# Substitutions at a Minibinder Interface, in Questions and Answers

The target is the THUMP domain of ribosomal RNA large subunit methyltransferase K/L from Desulfotalea psychrophila.

Target sequence: TGYRACLWSRFSSRILLKLSQFEVNSEDDLYQNSFTYDWHQHMSWKTTFAIDCTLSADATVGHSQFAALRIKDGIVDRFKEDGDERPSVKTTQPDVRFHIHVSGNEGTLYLDL

Starting minibinder, the first incumbent: HNGARIIITIRSEDGNVVTDFDVVYPDGSTMTLVLVPPEDLPERDVRRALRRFARIAREVMRELARRYGPAPISAYPEPQYRRTARFLMRLLAQ

Modelled complex:
Amino acid sequence: TGYRACLWSRFSSRILLKLSQFEVNSEDDLYQNSFTYDWHQHMSWKTTFAIDCTLSADATVGHSQFAALRIKDGIVDRFKEDGDERPSVKTTQPDVRFHIHVSGNEGTLYLDL
Amino acid sequence: HNGARIIITIRSEDGNVVTDFDVVYPDGSTMTLVLVPPEDLPERDVRRALRRFARIAREVMRELARRYGPAPISAYPEPQYRRTARFLMRLLAQ
Repeated sequence: TGYRACLWSRFSSRILLKLSQFEVNSEDDLYQNSFTYDWHQHMSWKTTFAIDCTLSADATVGHSQFAALRIKDGIVDRFKEDGDERPSVKTTQPDVRFHIHVSGNEGTLYLDL
Repeated sequence: HNGARIIITIRSEDGNVVTDFDVVYPDGSTMTLVLVPPEDLPERDVRRALRRFARIAREVMRELARRYGPAPISAYPEPQYRRTARFLMRLLAQ
């Protein structure tokens, strides 16, 4: 059963809900669009979350881990600006998982279902 | 006076097979579900992913039907994905 659980997770394809689409000319645009997004639609400060990122070859940003970090920073700062405590990042089995994809200068934010 | 409608596309993008399930509401607003398996995923695993996707999509279709009446579905797969689209359409009809 243990190895079967591992095999099951390897064959899970992402099912995503498109949440927002925005222009990305720099990594700062990722932060700014994250900070202005209404994350309370999907989570509270008590919710654990993770951010995945994929980039097309022509993406205006070059590092997927850094791009994901910019989105994470925006989320945390949004909650702090709203007077909440910071939500916690959890890479394994988070309560909610988001995905950001950048193709050219177009960023798309998704909820991983 | 219009109900909701559903548009399905299937395309190749960045080494993945991207299936969009686009709902267009009567007010013109939209909601999109996306399935993104790798292109090299074995067919059995693609079909499993499509079954999981269809379960979620059917829940959305039931809600749409309740609020706005049955939503017509149009599918526009790239040619290499016509069989995939037919399979998905059968799953959605269940």

Every structure and binding effect described here is computed, and none has been measured in a laboratory.

## 1. M31L/A71V

What happens when M31L and A71V are made together in the starting design? M31 lies on the binder's third strand, where its flexible side chain packs against the target's L17. A71 sits in a binder loop and has no lasting contact with the target.

Prediction: The pair is predicted to be neutral, so the starting design remains the incumbent. L31 still packs on the target's L17, and V71 still touches nothing. Elsewhere, binder R52 loses its side-chain hydrogen bond to the backbone of the target's S13. A likely reason for the small effect is that one nonpolar side chain replaces another at position 31.

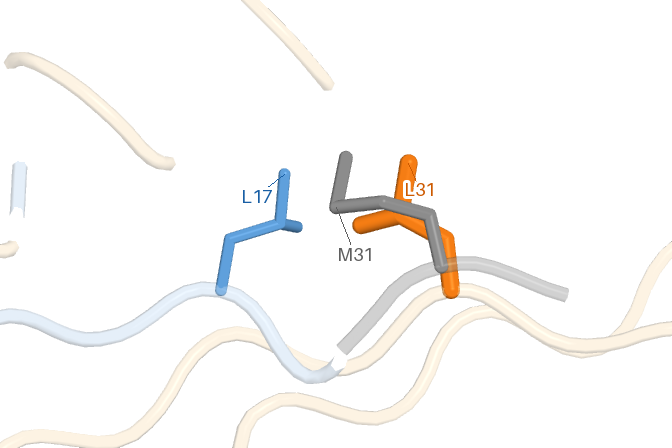
Close-up of M31L beside the target's L17, with the old side chain in gray, the new one in orange and the target in blue. The close-ups each come from a single predicted structure, whose polar contacts are dashed; a bond that most other predictions lack is treated as absent in the text.

## 2. V34A/D45S

Can the binder's third strand manage with less side chain at position 34? V34 pairs with the target's L16 through a backbone hydrogen bond, while its side chain packs on the target's Y110. This trial combines V34A with D45S, on the first helix, where D45 only grazes the target's F11.

Prediction: The double substitution is expected to reduce affinity, and the incumbent stays. A34 keeps the backbone bond to L16 but no longer packs on Y110. S45 now lightly meets the target's W8 instead of F11. Alanine's smaller side chain probably leaves Y110 less well covered, though the trial cannot separate that loss from the change at position 45.

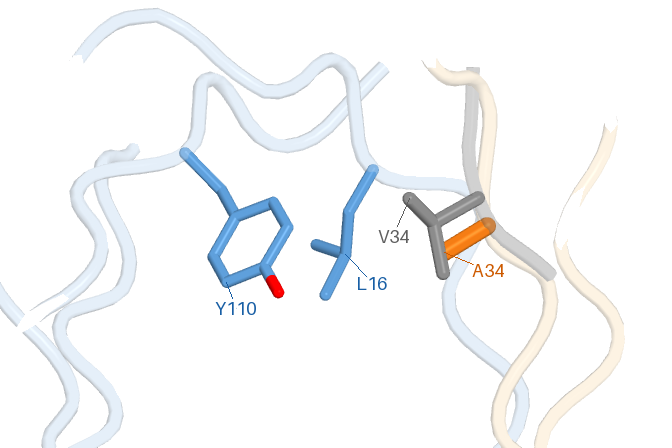
Close-up of V34A with the target's L16 and Y110.

## 3. D14E/V34I

What if two side chains each grow by one carbon? D14, in a binder loop, makes a hydrogen bond to the target's S56 and packs against it. V34 has the backbone bond to the target's L16 and the packing on Y110. The substitutions are D14E and V34I.

Prediction: The trial scores level with the incumbent, which is kept. E14 still bonds to and packs on S56, and I34 retains both of its contacts. This fits the conservative chemistry: the acid stays an acid, and the nonpolar side chain stays nonpolar.

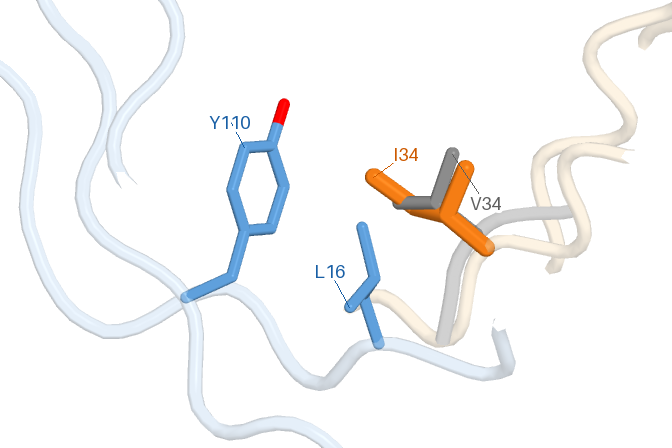
Close-up of V34I with the target's L16 and Y110.

## 4. V36I

Does a larger nonpolar side chain suit position 36? V36, on the third strand, forms a backbone hydrogen bond with the target's R14. V36I is the only substitution here, so its effect can be read directly.

Prediction: V36I underperforms in silico, and the incumbent does not change. I36 keeps the same backbone bond to R14, so the listed contacts do not explain the drop. One inference is that the added bulk is poorly accommodated, even with the strand pairing intact.

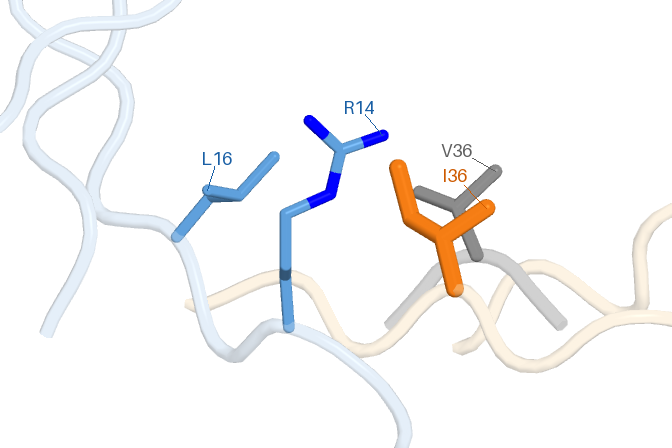
Close-up of V36I with the target's R14 and L16.

## 5. E13D/R48M

How much depends on an acid near the target's H101, and on an arginine that faces away from the target? E13, on the binder's first strand, just reaches H101. R48, on the first helix, has no steady target contact. The trial pairs E13D with R48M.

Prediction: The combination is predicted to be neutral, leaving the incumbent in place. D13 no longer reaches H101, plausibly because its side chain is shorter, and M48 remains without a target contact. Since the original touch was so light, losing it may cost little.

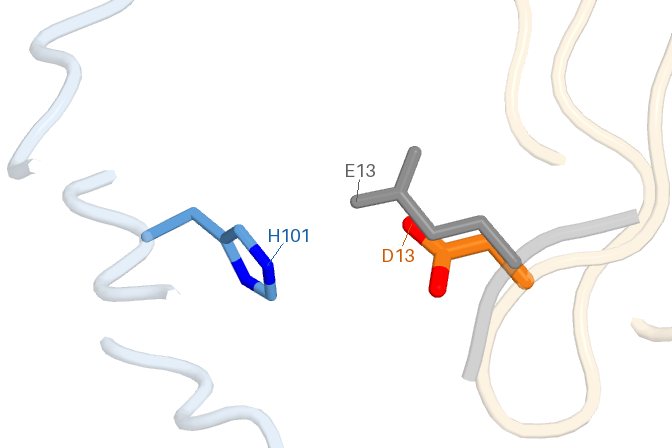
Close-up of E13D with the target's H101.

## 6. D14P/M31L

Can position 14 do without its acid? D14 bonds to and packs on the target's S56, while M31 packs on the target's L17. Here D14P is combined with M31L.

Prediction: This pair is expected to enhance affinity and becomes the new incumbent, carrying P14 and L31 forward. P14 makes no steady contact with the target, and L31 continues to pack on L17. Binder P38 gains packing on the target's S12, whereas R52 loses its bond to the S13 backbone. The contacts do not clearly account for the gain, and neither substitution can be given the credit alone.

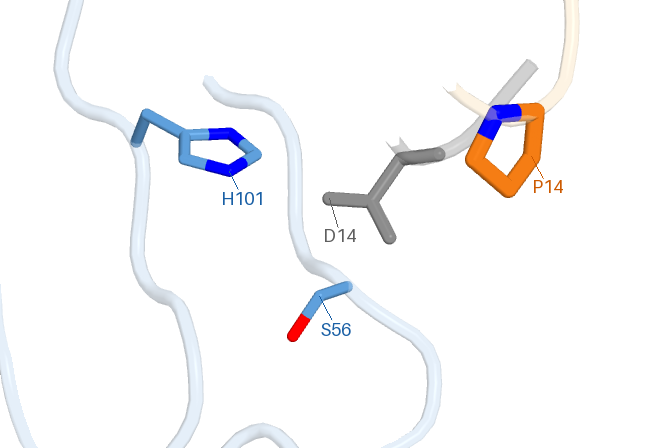
Close-up of D14P with the target's S56 and H101.

## 7. R52W

Would a broad aromatic ring serve better than a charged side chain at position 52? In the incumbent, R52 on the first helix packs on the target's I15, and its side chain bonds to the backbone of the target's L113. R52W is tested alone.

Prediction: R52W scores far below the incumbent, which stays. W52 packs on both R14 and I15 of the target, but the hydrogen bond to L113 is gone. The likely lesson is that extra surface contact does not make up for losing arginine's charge and polar bond.

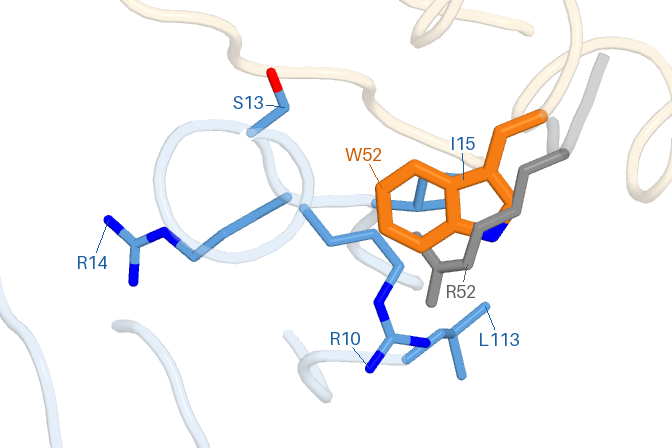
Close-up of R52W with the target's R10, S13, R14, I15 and L113.

## 8. R52M

What about a flexible side chain without the charge? The same R52, with its packing on I15 and its bond to the L113 backbone, is now replaced through R52M.

Prediction: The substitution is predicted to weaken binding greatly, so R52 remains in the incumbent. M52 has only a faint contact with I15 and no hydrogen bond to L113. Methionine is nonpolar and uncharged, so it probably cannot replace the polar part of arginine's role.

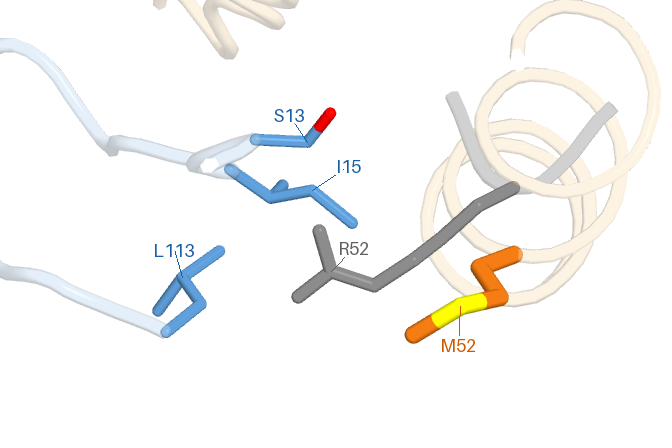
Close-up of R52M with the target's S13, I15 and L113.

## 9. L33N

Can a polar side chain sit at position 33? L33, on the third strand, packs on the target's L17, one nonpolar residue against another. L33N is the sole substitution.

Prediction: L33N is predicted to be strongly deleterious, and the incumbent is retained. The model does not settle on a trustworthy placement for this variant, so its new contacts cannot be read. A reasonable inference is that asparagine's polar side chain is a poor match for the nonpolar surface of L17.

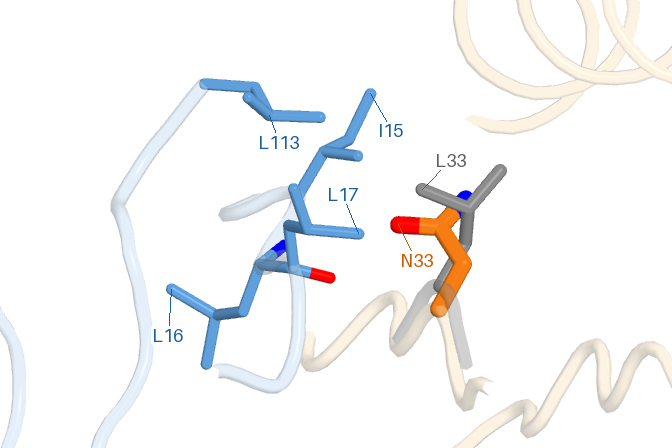
Close-up of L33N, laid onto the earlier design's pose, with the target's I15, L16, L17 and L113.

## 10. V36H

Could a polar ring work at position 36, next to the target's R14? V36 contributes a backbone hydrogen bond to R14. V36H leaves that backbone in place and changes only the side chain.

Prediction: V36H falls far below the incumbent in silico, and V36 is kept. H36 still has the backbone bond to R14, so the recorded contacts again fail to show the cause. Histidine is both larger and more polar than valine, and either property may be unwelcome here.

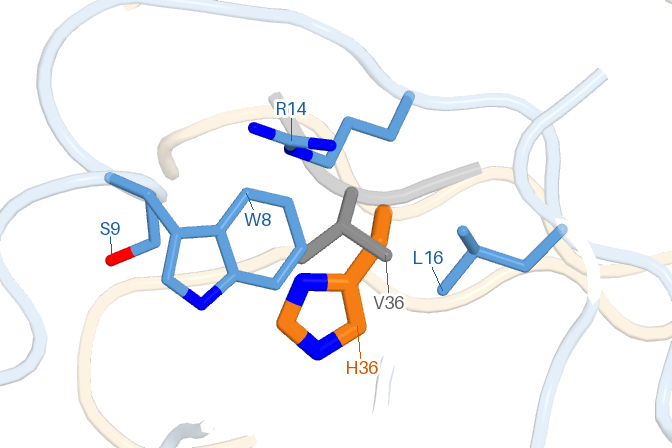
Close-up of V36H with the target's W8, S9, R14 and L16.

## 11. L31N/L35F

What follows when one strand position becomes polar and another aromatic? L31 packs on the target's L17. L35, on the same strand, lightly touches the target's S13, R14 and I15. The substitutions are L31N and L35F.

Prediction: Together they are expected to reduce affinity sharply, and the incumbent stays as it was. N31 loses its steady contact with L17, while F35 has the same light touches as L35. Binder V34 gains packing on the target's Y110, evidently without rescuing the design. Losing a nonpolar partner for L17 is a plausible cause, although L35F may contribute too.

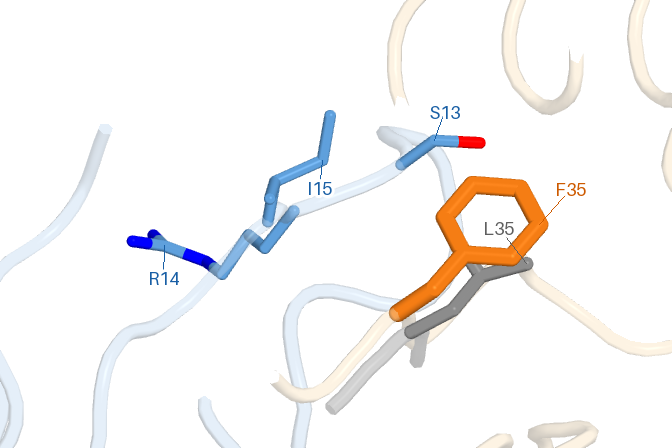
Close-up of L35F with the target's S13, R14 and I15.

## 12. V34I/R52E

Does reversing the charge at position 52 work alongside a larger residue at 34? V34 has its backbone bond to the target's L16. R52 packs on I15 and bonds to the backbone of L113. This trial makes V34I and R52E.

Prediction: The variant scores below the incumbent, which is unchanged. I34 keeps the bond to L16 and adds packing on Y110. E52 still packs on I15 but loses the bond to L113. Replacing a positive side chain with a negative one probably hurts near this part of the target, though the two effects are not separated.

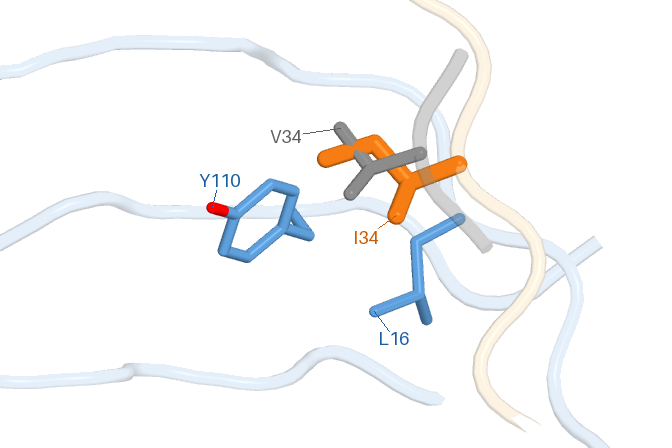
Close-up of V34I with the target's L16 and Y110.

## 13. L41K/F53L

Can a charge at the edge be combined with a smaller nonpolar residue on the helix? L41, in a binder loop, brushes the target's S13. F53, on the first helix, packs on the target's I15. The substitutions are L41K and F53L.

Prediction: The pair is predicted to be deleterious, and the incumbent holds. K41 lightly touches S12 and S13, and L53 still packs on I15. Loss of nonpolar surface at both positions could explain the drop, but the contacts do not show which change matters more.

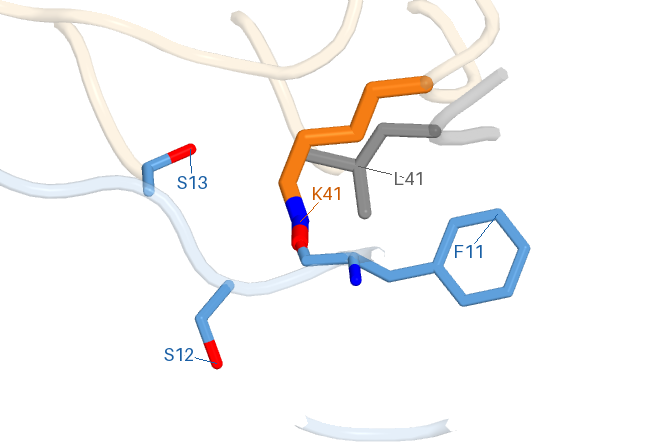
Close-up of L41K with the target's F11, S12 and S13.

## 14. A49G

Does it matter if a helix residue loses its only side-chain carbon? A49, on the first helix, lightly touches the target's S13. A49G is made alone.

Prediction: A49G is predicted to strengthen binding and becomes the incumbent, so G49 is carried forward. G49 stays close to S13 and also comes lightly into contact with I15. The smaller residue may let the helix sit more comfortably against the target, although such faint contacts make this a tentative reading.

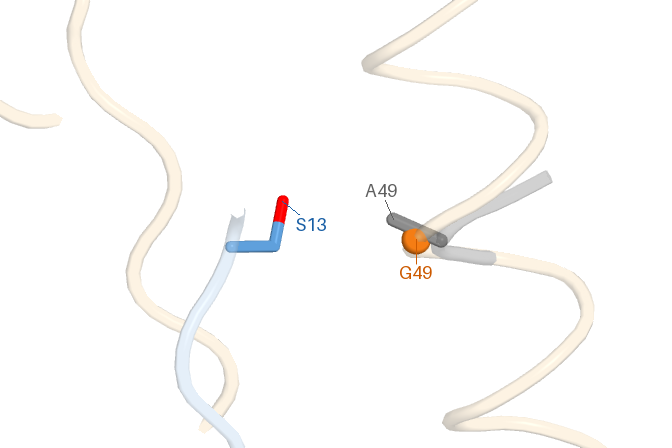
Close-up of A49G with the target's S13.

## 15. L33F/D45E

Is a larger, aromatic side chain useful opposite the target's L17? L33 packs on that leucine, and D45 on the first helix grazes the target's S13. The trial joins L33F to D45E.

Prediction: The combination underperforms in silico, leaving the incumbent unchanged. F33 packs on L17 and also on L113, while E45 shifts its slight contact to F11. More contact therefore does not bring a better result. Phenylalanine's bulk may fit poorly here, but D45E could share the blame.

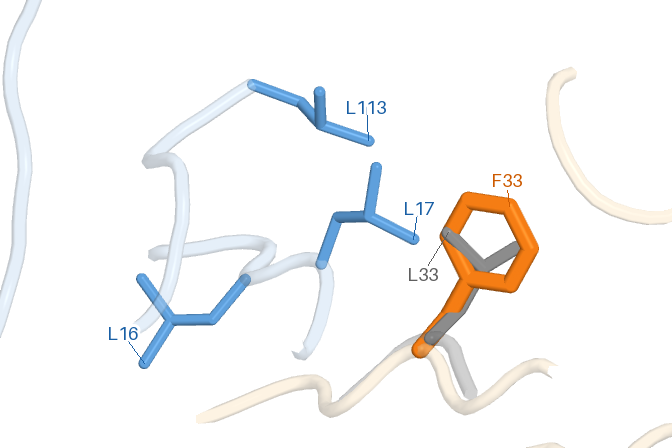
Close-up of L33F with the target's L16, L17 and L113.

## 16. P14D/P37Y

What if the acid returns to position 14 while an aromatic residue enters position 37? P14 has no steady target contact. P37, on the third strand, packs on the target's S13. The substitutions are P14D and P37Y.

Prediction: The pair is expected to enhance affinity and is the new incumbent, carrying D14 and Y37 forward. D14 bonds to and packs on S56, and Y37 keeps the packing on S13. Binder E13 also gains a hydrogen bond to the target's H101. These added polar contacts may help, but the gain belongs to the pair.

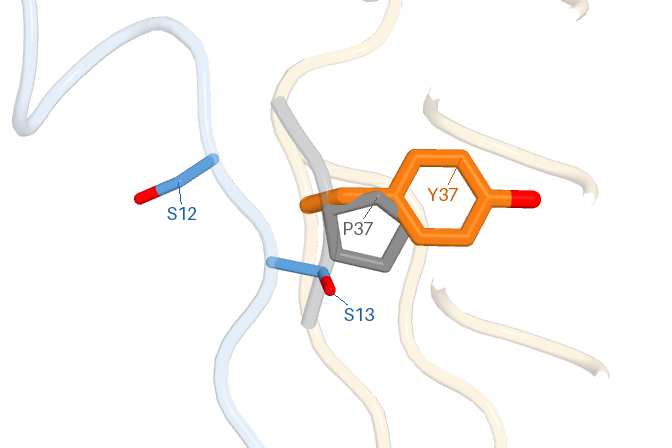
Close-up of P37Y with the target's S12 and S13.

## 17. L31W/L35H

Can two strand leucines give way to rings? L31 packs on the target's L17, and L35 lightly touches S13, R14 and I15. This trial combines L31W with L35H.

Prediction: The pair is predicted to be neutral, so the incumbent keeps both leucines. W31 still packs on L17, H35 bonds to and packs on S13, and binder L33 gains packing on I15. The new contacts bring no net gain; perhaps the larger rings carry costs that offset them.

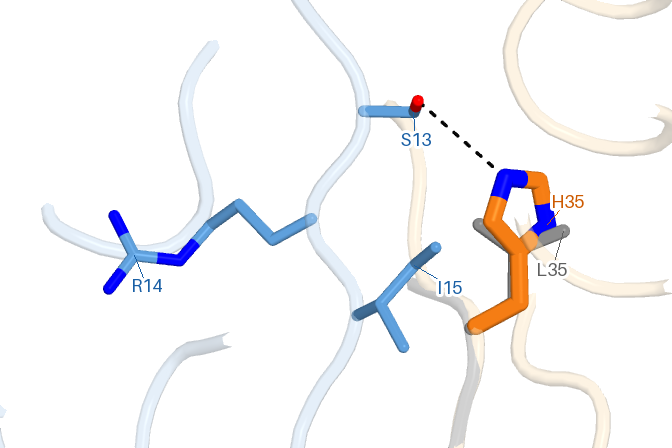
Close-up of L35H with the target's S13, R14 and I15.

## What does this target want from a binder?

The overall best is the incumbent from trial 16, which differs from the starting design by M31L, P37Y and A49G and is predicted to bind far better.

Final sequence: HNGARIIITIRSEDGNVVTDFDVVYPDGSTLTLVLVYPEDLPERDVRRGLRRFARIAREVMRELARRYGPAPISAYPEPQYRRTARFLMRLLAQ

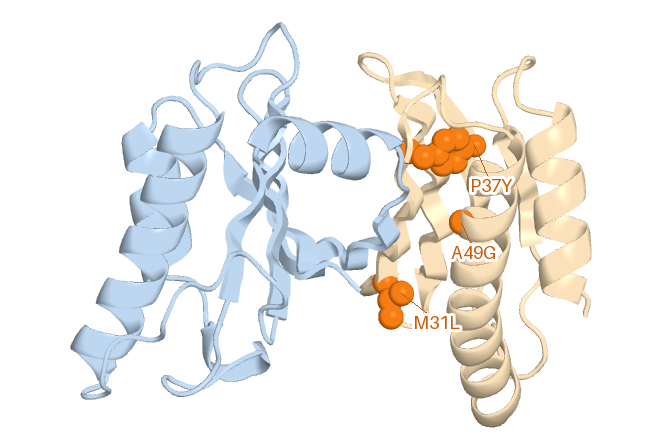
The whole final complex, with the target in pale blue, the binder in pale orange and the side chains changed from the start as orange spheres.

The predictions favor a third strand that pairs with the target's R14, L16 and K18 through the backbones of V36, V34 and T32. Pairing alone is not enough: at 36, both isoleucine and histidine score worse than valine. At 34, valine or isoleucine is preferable to alanine, with the caution that each was tested alongside another substitution.

Around the target's L17, nonpolar side chains are favored. Leucine suits position 33, where asparagine does badly and phenylalanine loses ground in a pair. Position 31 appears to accept methionine, leucine or tryptophan, while asparagine belongs to a strongly weakened pair.

On the first helix, R52 is the clearest requirement. Tryptophan and methionine each fail there alone, and glutamate does poorly in combination, so the predictions favor keeping a positive, hydrogen-bonding side chain near I15. F53 and I56 add nonpolar packing on I15, and a small glycine is favored at 49.

At the edge, D14 can bond to S56 and E13 to H101, but the trials do not show that either contact is essential. Y37 is a promising partner for S13, its benefit not separated from that of D14. The main things to avoid are polar residues facing L17, loss of arginine at 52, and added bulk at 36. More contact, by itself, is no assurance of a better predicted binder.